# Reading an aromatic, arginine-bearing surface with an antibody Fv

This site poses a mixed chemical problem. Much of it is aromatic and apolar, which rewards close packing, but an arginine sits among the aromatic rings and a nearby loop exposes polar backbone groups. A binder has to cover the greasy surface without leaving the charge and the polar groups unanswered.

The target is a YdhG-like domain-containing protein, with this sequence: MAQRYDTVDEYVASFPVEVQVKLQAMRATVRAAAPAAVELISYGMPTYKLHGRALVHFAGWTSYLSLYPTPAEDGTDGALERELRPYRATKATARFPLDRELPLPLVARIVEALLRQREDGLGS

The starting binder is an antibody Fv, with chains VH and VL: VH: EVQLVESGGGLVQPDGSLRLSCAVSGYTFRKYTSWNWIRQTPGKGLEWVASVNGLGFTRYNPSVKGRITISRDGSKNTFYLQMNSLRAEDTAVYYCAKLASGDGPDYFDVWGQGTLVTVSS VL: DIQLTQSPSSLSASVGDRVTITCRASKSVEIFGEKFLNWYQQKPGRAPKLLIYAGSKLQSGVPSRFSGSGSGTDFTLTISSLQPEDFATYYCQQGFFNSITFGQGTKVEIK

The two are predicted to dock like this:
């Protein structure tokens, strides 16, 4: 049997205090960049839905925070992709090590790129 | 080379208590590394019991709620499982294991040899 | 809770056979291609040993005859040519949804 979280508040509270600070910073950044998105738990992780479809997720792990999905390379400008690439773990995953500061401006730009792709019909 | 060695198993009476130890060598405890107890019975297979990380954050399987405590002694590279109010269903081989992440999501990369706990019926 | 059901529960095979073990999750353990499914081998009297992580990645020191595949809810461990030392029980394990669960195991016996 495993613990289940119904809210992002509960999810974040399940982590050590230092990790909670980083999760709350990520959360605040995503919410500011996508203010129309509805916050919920899906896949056992913080999820942001816009017009009934998931836009972005993030999660905490043993050594990093993850963000899903990253924007498609062909849907981003070169400056964003150059900055994102060191954090890109798979085609659609970014990983941000817990032993470093989170690049919150980059997180905001990722969410903004996902919103633009949604408007252009590229989707997540 | 990372090694985990359990100790403290044995025969115990129902409603009794037992403390298991896991000695870690070849690895310095890090802030976010998760250290775990996993138990195994012939009928139920492998079951995760509890975890603690380098910051002291603990998690427990609900099945052991209120009876089991995991703790850590950073000065000795050792972590412990305190088991109270023991029941027959707690009879198992108890493994300690290191949870890691690298080029993928979390997995148990190193296990100890296990220690048997028998709760007499 | 995510339940993992392995199939078969046990099998007997000859040296050289191709062996396939499946693990089915009650909910998807994958998001955007990232797979939260691991495989372990356990020989009698010994601790489990990691074989495969992230669905298909081979742990260092594990022979290349072992492979993992699958996605979503359905995952497979394959032994391409069974060897006498592969007599063991195999477990899948997931860590998705901030939980940890194991399959019930598959016992492989060598004829």
């Amino acid at each position: 049997m495993a613990q289940r979280y119904d809210t992002v508040d509960e999810y974040v509270a399940s982590f050590p205090v230092e990790v909670q600070v980083k999760l709350q910073a990520m959360r605040a950044t995503v919410r500011a960049a996508a203010p129309a998105a509805v916050e919920l738990i899906s896949y056992g992780m913080p999820t942001y839905k816009l017009h009934g479809r998931a836009l972005v997720h993030f999660a905490g792990w043993t050594s990093y925070l993850s963000l899903y999905p990253t924007p498609a390379e062909d849907g981003t400008d070169g400056a964003l992709e150059r900055e994102l690439r060191p954090y890109r773990a798979t085609k659609a995953t970014a990983r941000f090590p817990l032993d470093r500061e989170l690049p919150l401006p980059l997180v905001a730009r990722i969410v903004e790129a996902l919103l633009r792709q949604r408007e252009d019909g590229l989707g997540s | 080379e990372v090694q985990l060695v359990e100790s403290g198993g044995g025969l115990v009476q129902p409603d009794g208590s037992l403390r298991l130890s896991c000695a870690v060598s070849g690895y310095t405890f890090r802030k976010y590394t998760s250290w775990n107890w996993i138990r195994q019975t012939p009928g139920k297979g492998l079951e995760w019991v509890a975890s603690v990380n380098g910051l002291g954050f603990t998690r427990y399987n609900p099945s052991v709620k209120g009876r089991i405590t995991i703790s850590r002694d950073g000065s000795k590279n050792t972590f412990y499982l305190q088991m109270n109010s023991l029941r027959a269903e707690d009879t198992a081989v108890y493994y300690c294991a290191k949870l890691a992440s690298g080029d993928g999501p979390d997995y148990f990369d190193v296990w100890g040899q296990g220690t048997l706990v028998t709760v007499s019926s | 809770d995510i339940q993992l059901t392995q199939s078969p529960s046990s099998l007997s095979a000859s040296v050289g056979d191709r062996v396939t073990i499946t693990c089915r999750a009650s909910k998807s353990v994958e998001i955007f291609g990232e797979k939260f499914l691991n495989w372990y081998q356990q020989k009698p009297g010994r601790a489990p040993k990691l074989l495969i992580y992230a669905g298909s990645k081979l742990q260092s020191g594990v022979p290349s005859r072992f492979s993992g595949s699958g996605s979503g809810t359905d995952f497979t461990l394959t032994i391409s040519s069974l060897q006498p030392e592969d007599f063991a029980t195999y477990y899948c394990q997931q860590g998705f949804f901030n939980s940890i669960t194991f399959g019930q195991g598959t016992k492989v016996e060598i004829k």

Structures and outcomes alike are a prediction model's reading of the interface; nothing here was measured at the bench. Residues are numbered sequentially along each chain. Binder residues carry the label VH or VL, and those without a label belong to the target. Each step altered the best design so far, the reference, and replaced it only if predicted to be better.

In the starting model, CDR-H2 covered Ser14 to Glu18, CDR-L1 lay over Tyr43, Met45, Tyr68 and Arg95, CDR-L3 reached Tyr5 and Tyr43, and CDR-H3 met the loop at Thr62 and Ser63.

## The apolar contacts of CDR-H2 and CDR-L1

The first step combined VH R59Y + VH G102W + VL F36V. VH Arg59 lay at the margin near Ser14 and Phe15, VH Gly102 just reached Arg95, and VL Phe36 packed against Trp61. Affinity after this triple substitution was predicted to stand below that of the reference, which was kept. The model could not place the new side chains confidently. Losing an aromatic ring opposite Trp61 may have contributed, but the three changes cannot be separated.

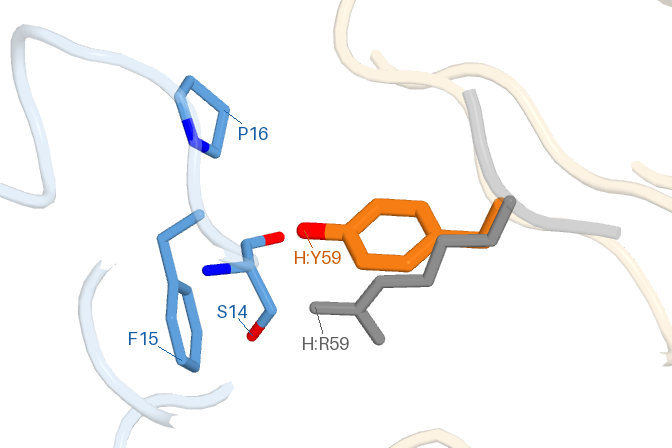
VH R59Y near Ser14, Phe15 and Pro16, laid onto the earlier design's pose, with the old side chain gray, the new one orange and target residues blue. Each close-up shows one of several predicted models, with close polar atoms joined by dashes; the text follows the consensus of the predictions, so the two can differ.

The next step was a single substitution, VL F32L, in CDR-L1. VL Phe32 packed against Tyr68, Pro69 and Ala92. Once leucine was introduced, the predicted interaction weakened, and the reference stayed. Leucine had no reliable placement; it is apolar too, so the missing aromatic ring is the likelier reason.

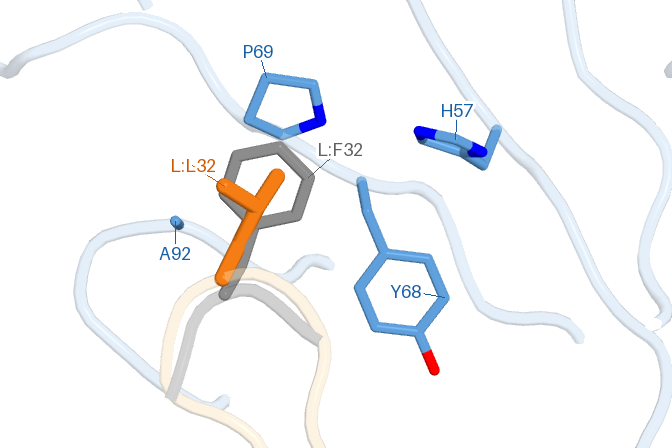
VL F32L beside His57, Tyr68, Pro69 and Ala92.

VH F57V came next, in CDR-H2, where VH Phe57 covered Ser14, Phe15 and Pro16. In the computational screen, this substitution was predicted to weaken binding and was not carried forward. The valine contacts could not be modelled with confidence. Valine offers much less surface than phenylalanine, which probably left this patch poorly covered.

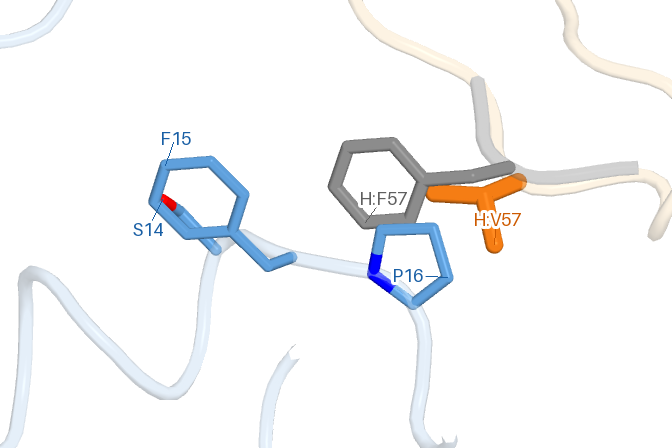
VH F57V near Ser14, Phe15 and Pro16, laid onto the earlier design's pose.

VL I31P addressed a CDR-L1 residue packed among Tyr43, Met45, His57 and Tyr68. The mutant was predicted to bind the target less avidly than the reference, which remained in place. No dependable contacts emerged for the proline. Its ring restricts the backbone, so the loop may no longer have settled into the same shape.

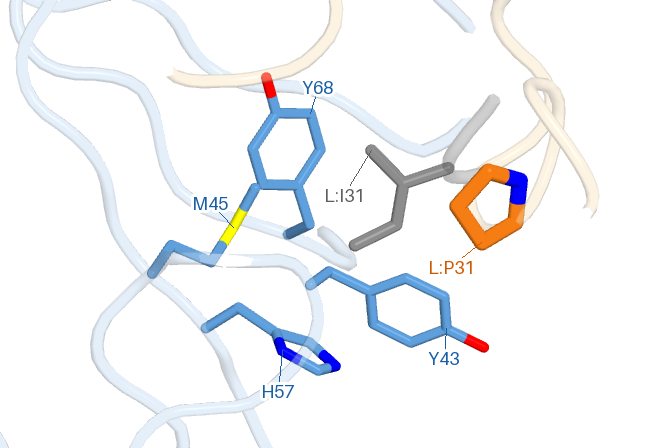
VL I31P among Tyr43, Met45, His57 and Tyr68.

A triple substitution followed: VH L55F + VL F32G + VL F96Y. VH Leu55 packed on Pro16 and Glu18, VL Phe32 on Tyr68, Pro69 and Ala92, and VL Phe96 on Tyr43 and Met45. Predicted affinity again fell below that of the reference, and none of the three was kept. The interface was left without a confident model. Glycine has no side chain to fill the space of VL Phe32, a plausible cause, though the other two changes may have mattered.

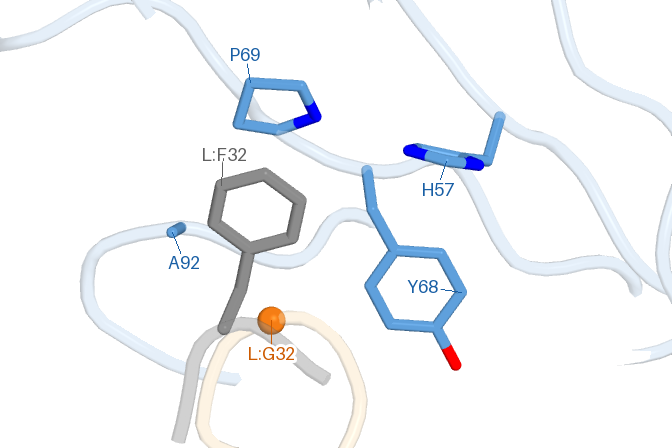
VL F32G near His57, Tyr68, Pro69 and Ala92, laid onto the earlier design's pose.

## The acidic position facing Tyr68 and Arg95

VL E34V removed the acid at the centre of CDR-L1. VL Glu34 hydrogen-bonded to Tyr68, packed against it and formed a salt bridge with Arg95. With valine there, the interaction was predicted to weaken, and the glutamate was retained. The valine was not confidently placed. An uncharged, apolar side chain cannot pair with Arg95, which likely explains the loss.

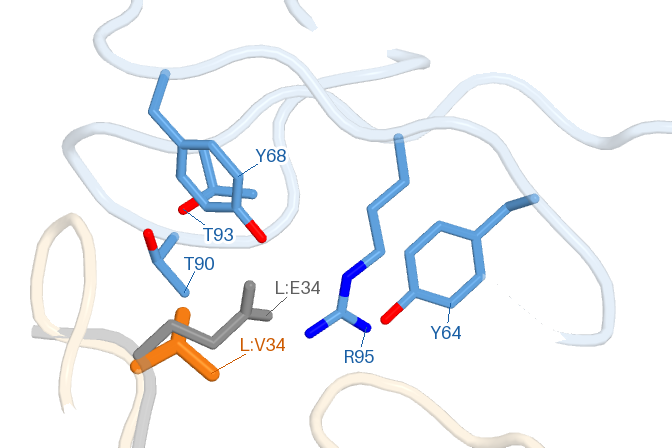
VL E34V near Tyr64, Tyr68, Thr90, Thr93 and Arg95, laid onto the earlier design's pose.

The following step joined VH L55I + VL F32L + VL F97W. VH Leu55 touched Pro16 and Glu18, VL Phe32 touched Tyr68, Pro69 and Ala92, and VL Phe97 lay on Tyr43 and Gly44. In the screen, the combination was predicted to weaken binding, so the reference stood. Its contacts were not resolved with confidence. VL F32L had already done worse alone and may account for much of this; the other two remain untested singly.

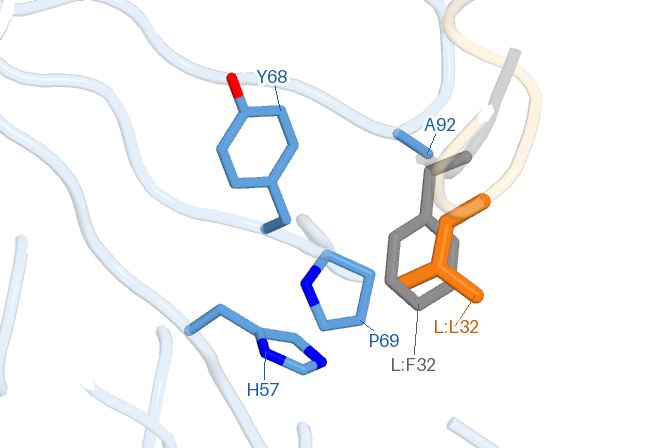
VL F32L beside His57, Tyr68, Pro69 and Ala92.

VH F57R + VL F32M + VL G95D revisited two familiar positions, VH Phe57 over Ser14, Phe15 and Pro16 and VL Phe32 over Tyr68, Pro69 and Ala92. VL Gly95 made only marginal contact with Trp61. The mutant was predicted to bind less avidly than the reference and was set aside. None of the new side chains had a trustworthy position. Placing charge at two apolar contacts and removing a ring at a third could each have hurt.

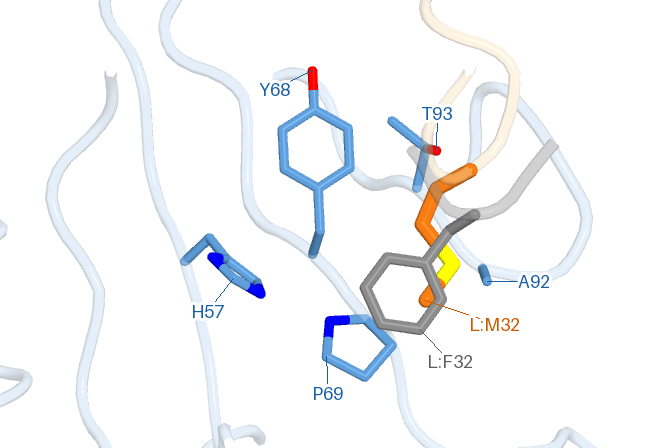
VL F32M near His57, Tyr68, Pro69, Ala92 and Thr93.

Next came VH S101G + VL I31L + VL E34P. VH Ser101 hydrogen-bonded to Ser63 and packed on Tyr64, VL Ile31 sat among Tyr43, Met45, His57 and Tyr68, and VL Glu34 engaged Tyr68 and Arg95. Affinity was predicted to stand below that of the reference, which was unchanged. The model settled on no clear interface. Losing the acid opposite Arg95 is a likely contributor, as with valine, but the effects are not separable.

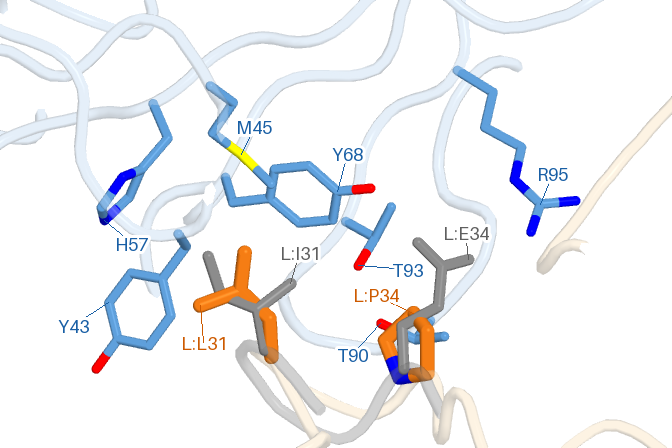
VL I31L and VL E34P near Tyr43, Met45, His57, Tyr68, Thr90, Thr93 and Arg95.

VH F57H + VL E34D + VL F97L altered the CDR-H2 contact with Ser14, Phe15 and Pro16, the acid facing Tyr68 and Arg95, and the CDR-L3 contact with Tyr43 and Gly44. Once these were introduced, the interaction was predicted to strengthen by a large margin, and all three entered the reference. VL Asp34 kept the hydrogen bond to Tyr68 and the salt bridge with Arg95, and added packing on Thr93. VH His57 now packed only on Pro16, and VL Leu97 moved to Trp61. Elsewhere, VH Arg30 gained a salt bridge with Asp99 and VH Tyr32 packed on Ser63 and Asp99, while VH Ser101 lost its hydrogen bond to Ser63, VL Ile31 its contact with His57 and VL Phe96 its contact with Tyr43. Retaining the acid fits the result, but no single change can take the credit.

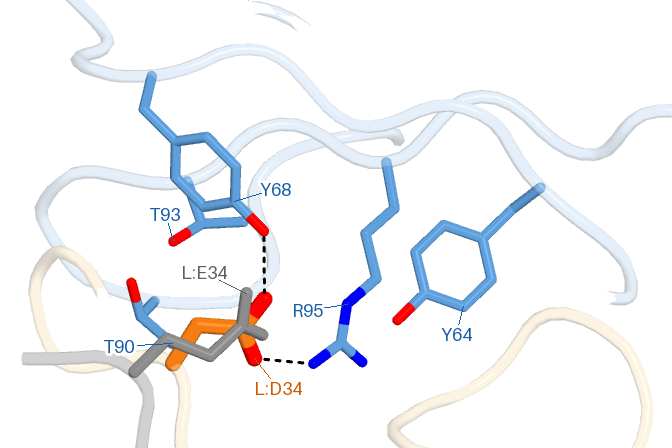
VL E34D near Tyr64, Tyr68, Thr90, Thr93 and Arg95.

## The tips of CDR-H3, CDR-L1 and CDR-L3

VH S101D tested a CDR-H3 residue that, in the new reference, only grazed Ser63. In the screen, it was predicted to leave binding about unchanged, so the serine stayed. The aspartate made the same marginal contact, which may be why the added charge had little effect.

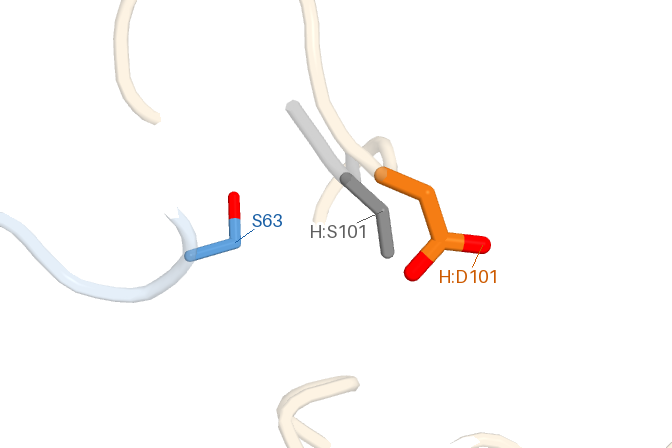
VH S101D near Ser63.

VL I31Y returned to the CDR-L1 position packed on Tyr43, Met45 and Tyr68. The mutant was predicted to bind the target far less avidly than the reference, and isoleucine was kept. The tyrosine had no confident placement. It is larger and carries a polar hydroxyl, so it may not fit this apolar contact.

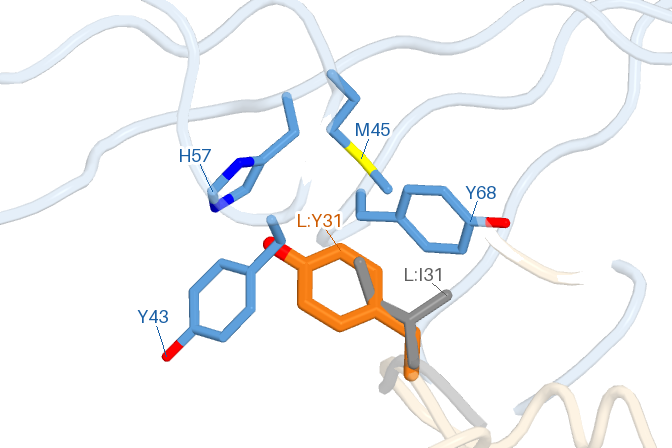
VL I31Y near Tyr43, Met45, His57 and Tyr68.

VL N98Y changed CDR-L3, where the VL Asn98 side chain hydrogen-bonded to the backbone of Gly60. Affinity was predicted to stand far below that of the reference, and asparagine remained. Yet the tyrosine packed on Phe15, Gly60 and Trp61, and its side chain hydrogen-bonded to the backbone of Trp61. These contacts do not explain the drop.

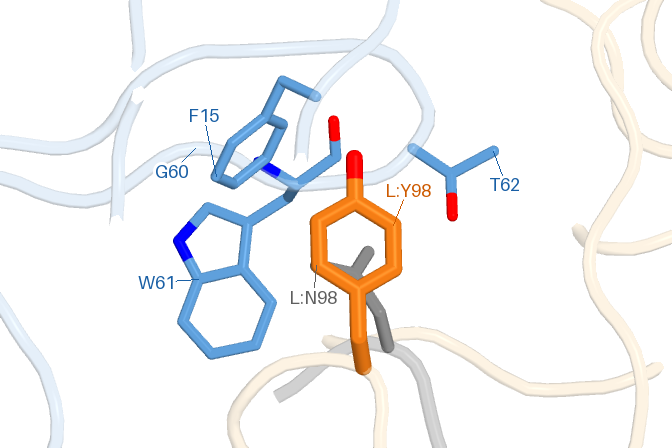
VL N98Y near Phe15, Gly60, Trp61 and Thr62.

VL N98F put a different aromatic at the same place, again giving up the side-chain hydrogen bond to Gly60. This time the interaction was predicted to strengthen, and phenylalanine joined the reference. It packed on Phe15, Gly60, Trp61 and Thr62, and its backbone hydrogen-bonded to that of Met1. Phenylalanine lacks only tyrosine's hydroxyl, so that polar group may be poorly tolerated here.

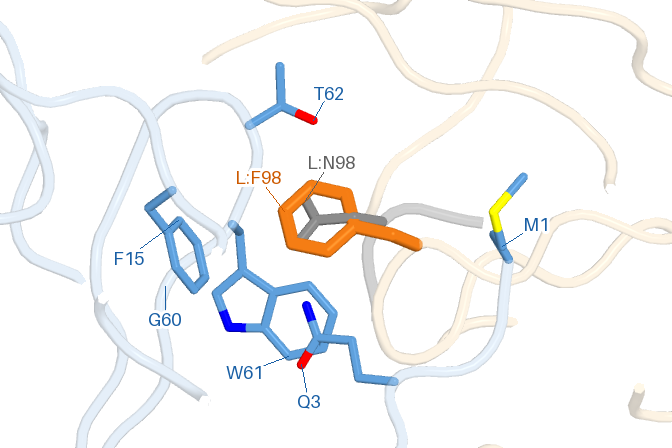
VL N98F near Met1, Gln3, Phe15, Gly60, Trp61 and Thr62.

VL F98I then replaced that new phenylalanine with an aliphatic residue. In the screen, it was predicted to weaken binding and was not adopted. Isoleucine kept only the packing on Phe15. VL Lys57 no longer sat close to the like-charged Arg95, but this did not rescue the design. The smaller, non-aromatic side chain probably covered too little of the surface.

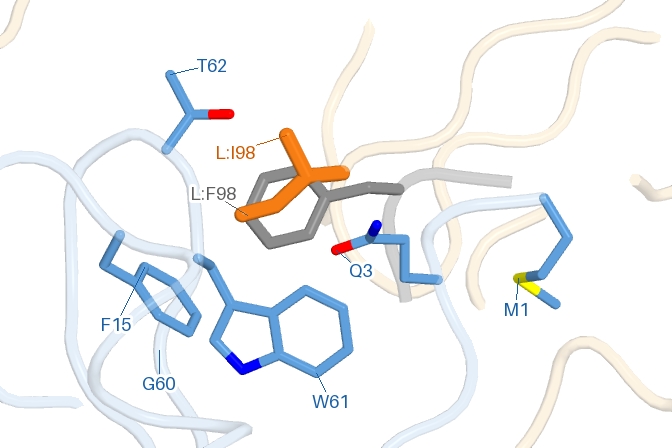
VL F98I near Met1, Gln3, Phe15, Gly60, Trp61 and Thr62.

## The base of CDR-H3 and the Arg95 pairing

VH P105E exchanged a proline that made only slight contact with Tyr64 and Arg95. The mutant was predicted to bind the target more avidly than the reference and replaced it. The VH Glu105 side chain hydrogen-bonded to Ser63 and to the backbone of Thr62 and Ser63, and packed along Trp61 to Tyr64. VH Asp103 gained a salt bridge with Arg95, VH Tyr32 packed on Thr62, and VL Asp1 packed on Met1. In exchange, VH Tyr32 left Val19, VH Leu55 left Glu18 and VH Leu99 left Thr62. A polar, acidic side chain probably suits this loop better than proline, which has no side-chain hydrogen-bonding group.

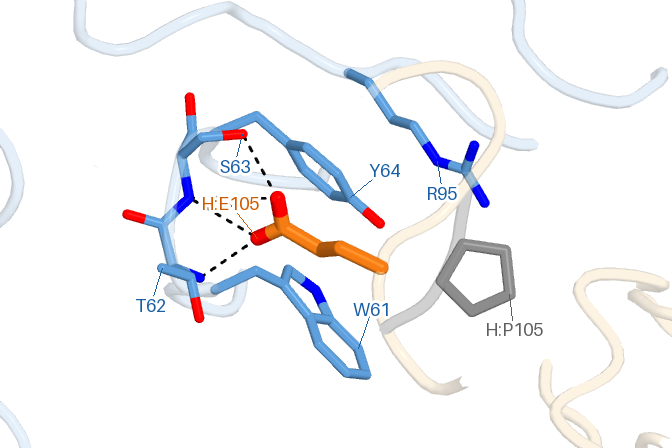
VH P105E near Trp61, Thr62, Ser63, Tyr64 and Arg95.

VL D34T tested the acidic position once more, where VL Asp34 hydrogen-bonded to Tyr68, packed on it and paired with Arg95. Affinity was predicted to stand below that of the reference, and aspartate was kept. Threonine hydrogen-bonded to Thr93 instead, and VL Phe32 gained packing on Ala92. Without a charge, threonine could not replace the salt bridge, the likely reason for the loss.

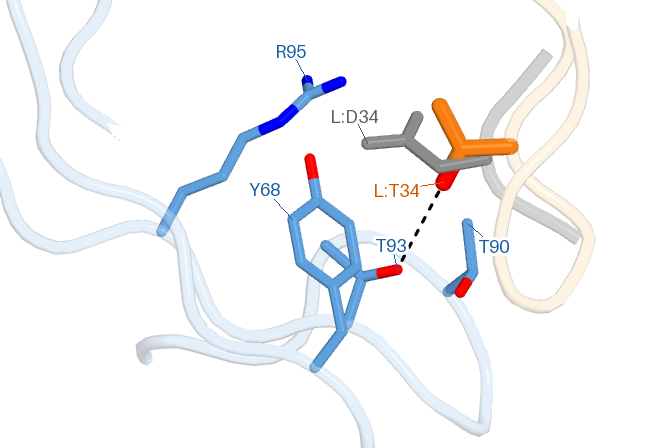
VL D34T near Tyr68, Thr90, Thr93 and Arg95.

The best design overall was therefore the one reached with VH P105E, which also carries VH F57H, VL E34D, VL F97L and VL N98F. It was predicted to bind far better than the start, through a confidently modelled interface: VH: EVQLVESGGGLVQPDGSLRLSCAVSGYTFRKYTSWNWIRQTPGKGLEWVASVNGLGHTRYNPSVKGRITISRDGSKNTFYLQMNSLRAEDTAVYYCAKLASGDGEDYFDVWGQGTLVTVSS VL: DIQLTQSPSSLSASVGDRVTITCRASKSVEIFGDKFLNWYQQKPGRAPKLLIYAGSKLQSGVPSRFSGSGSGTDFTLTISSLQPEDFATYYCQQGFLFSITFGQGTKVEIK

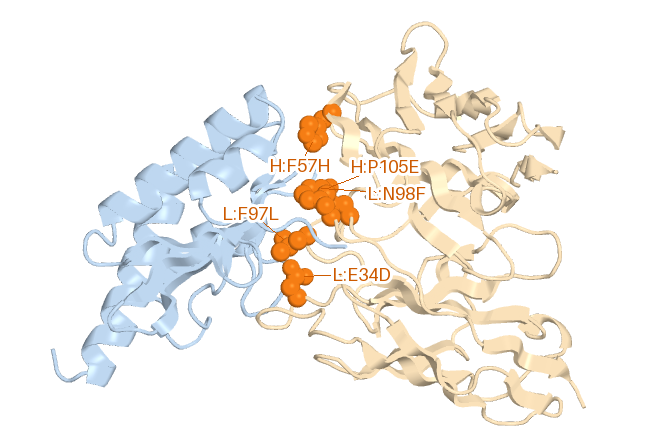
The whole final complex, with the target pale blue, the binder pale orange and the side chains that differ from the start shown as orange spheres.

## What this target wants from a binder

The predictions favor an acid at VL 34, facing Tyr68 and Arg95. Aspartate and glutamate both appeared in favorable models, whereas valine and threonine each did worse alone, as did proline in company. Which acid is better was never isolated.

Around that charge, they favor apolar packing. VL 32 is best left as phenylalanine: leucine failed alone, and glycine and methionine failed within combinations. VL 31 favors isoleucine over proline or tyrosine, with leucine unresolved. VL 98 favors phenylalanine, while isoleucine covered less and tyrosine fared badly despite good apparent contacts.

On the heavy chain, glutamate at VH 105 suits the polar loop at Thr62 and Ser63. VH 57 disfavors valine; histidine there, like leucine at VL 97, arrived in a successful combination and remains promising but unproven. VH 101 seems indifferent to a change from serine to aspartate. Above all, the predictions advise against leaving Arg95 without an acidic partner or trimming the aromatic side chains that cover the apolar surface.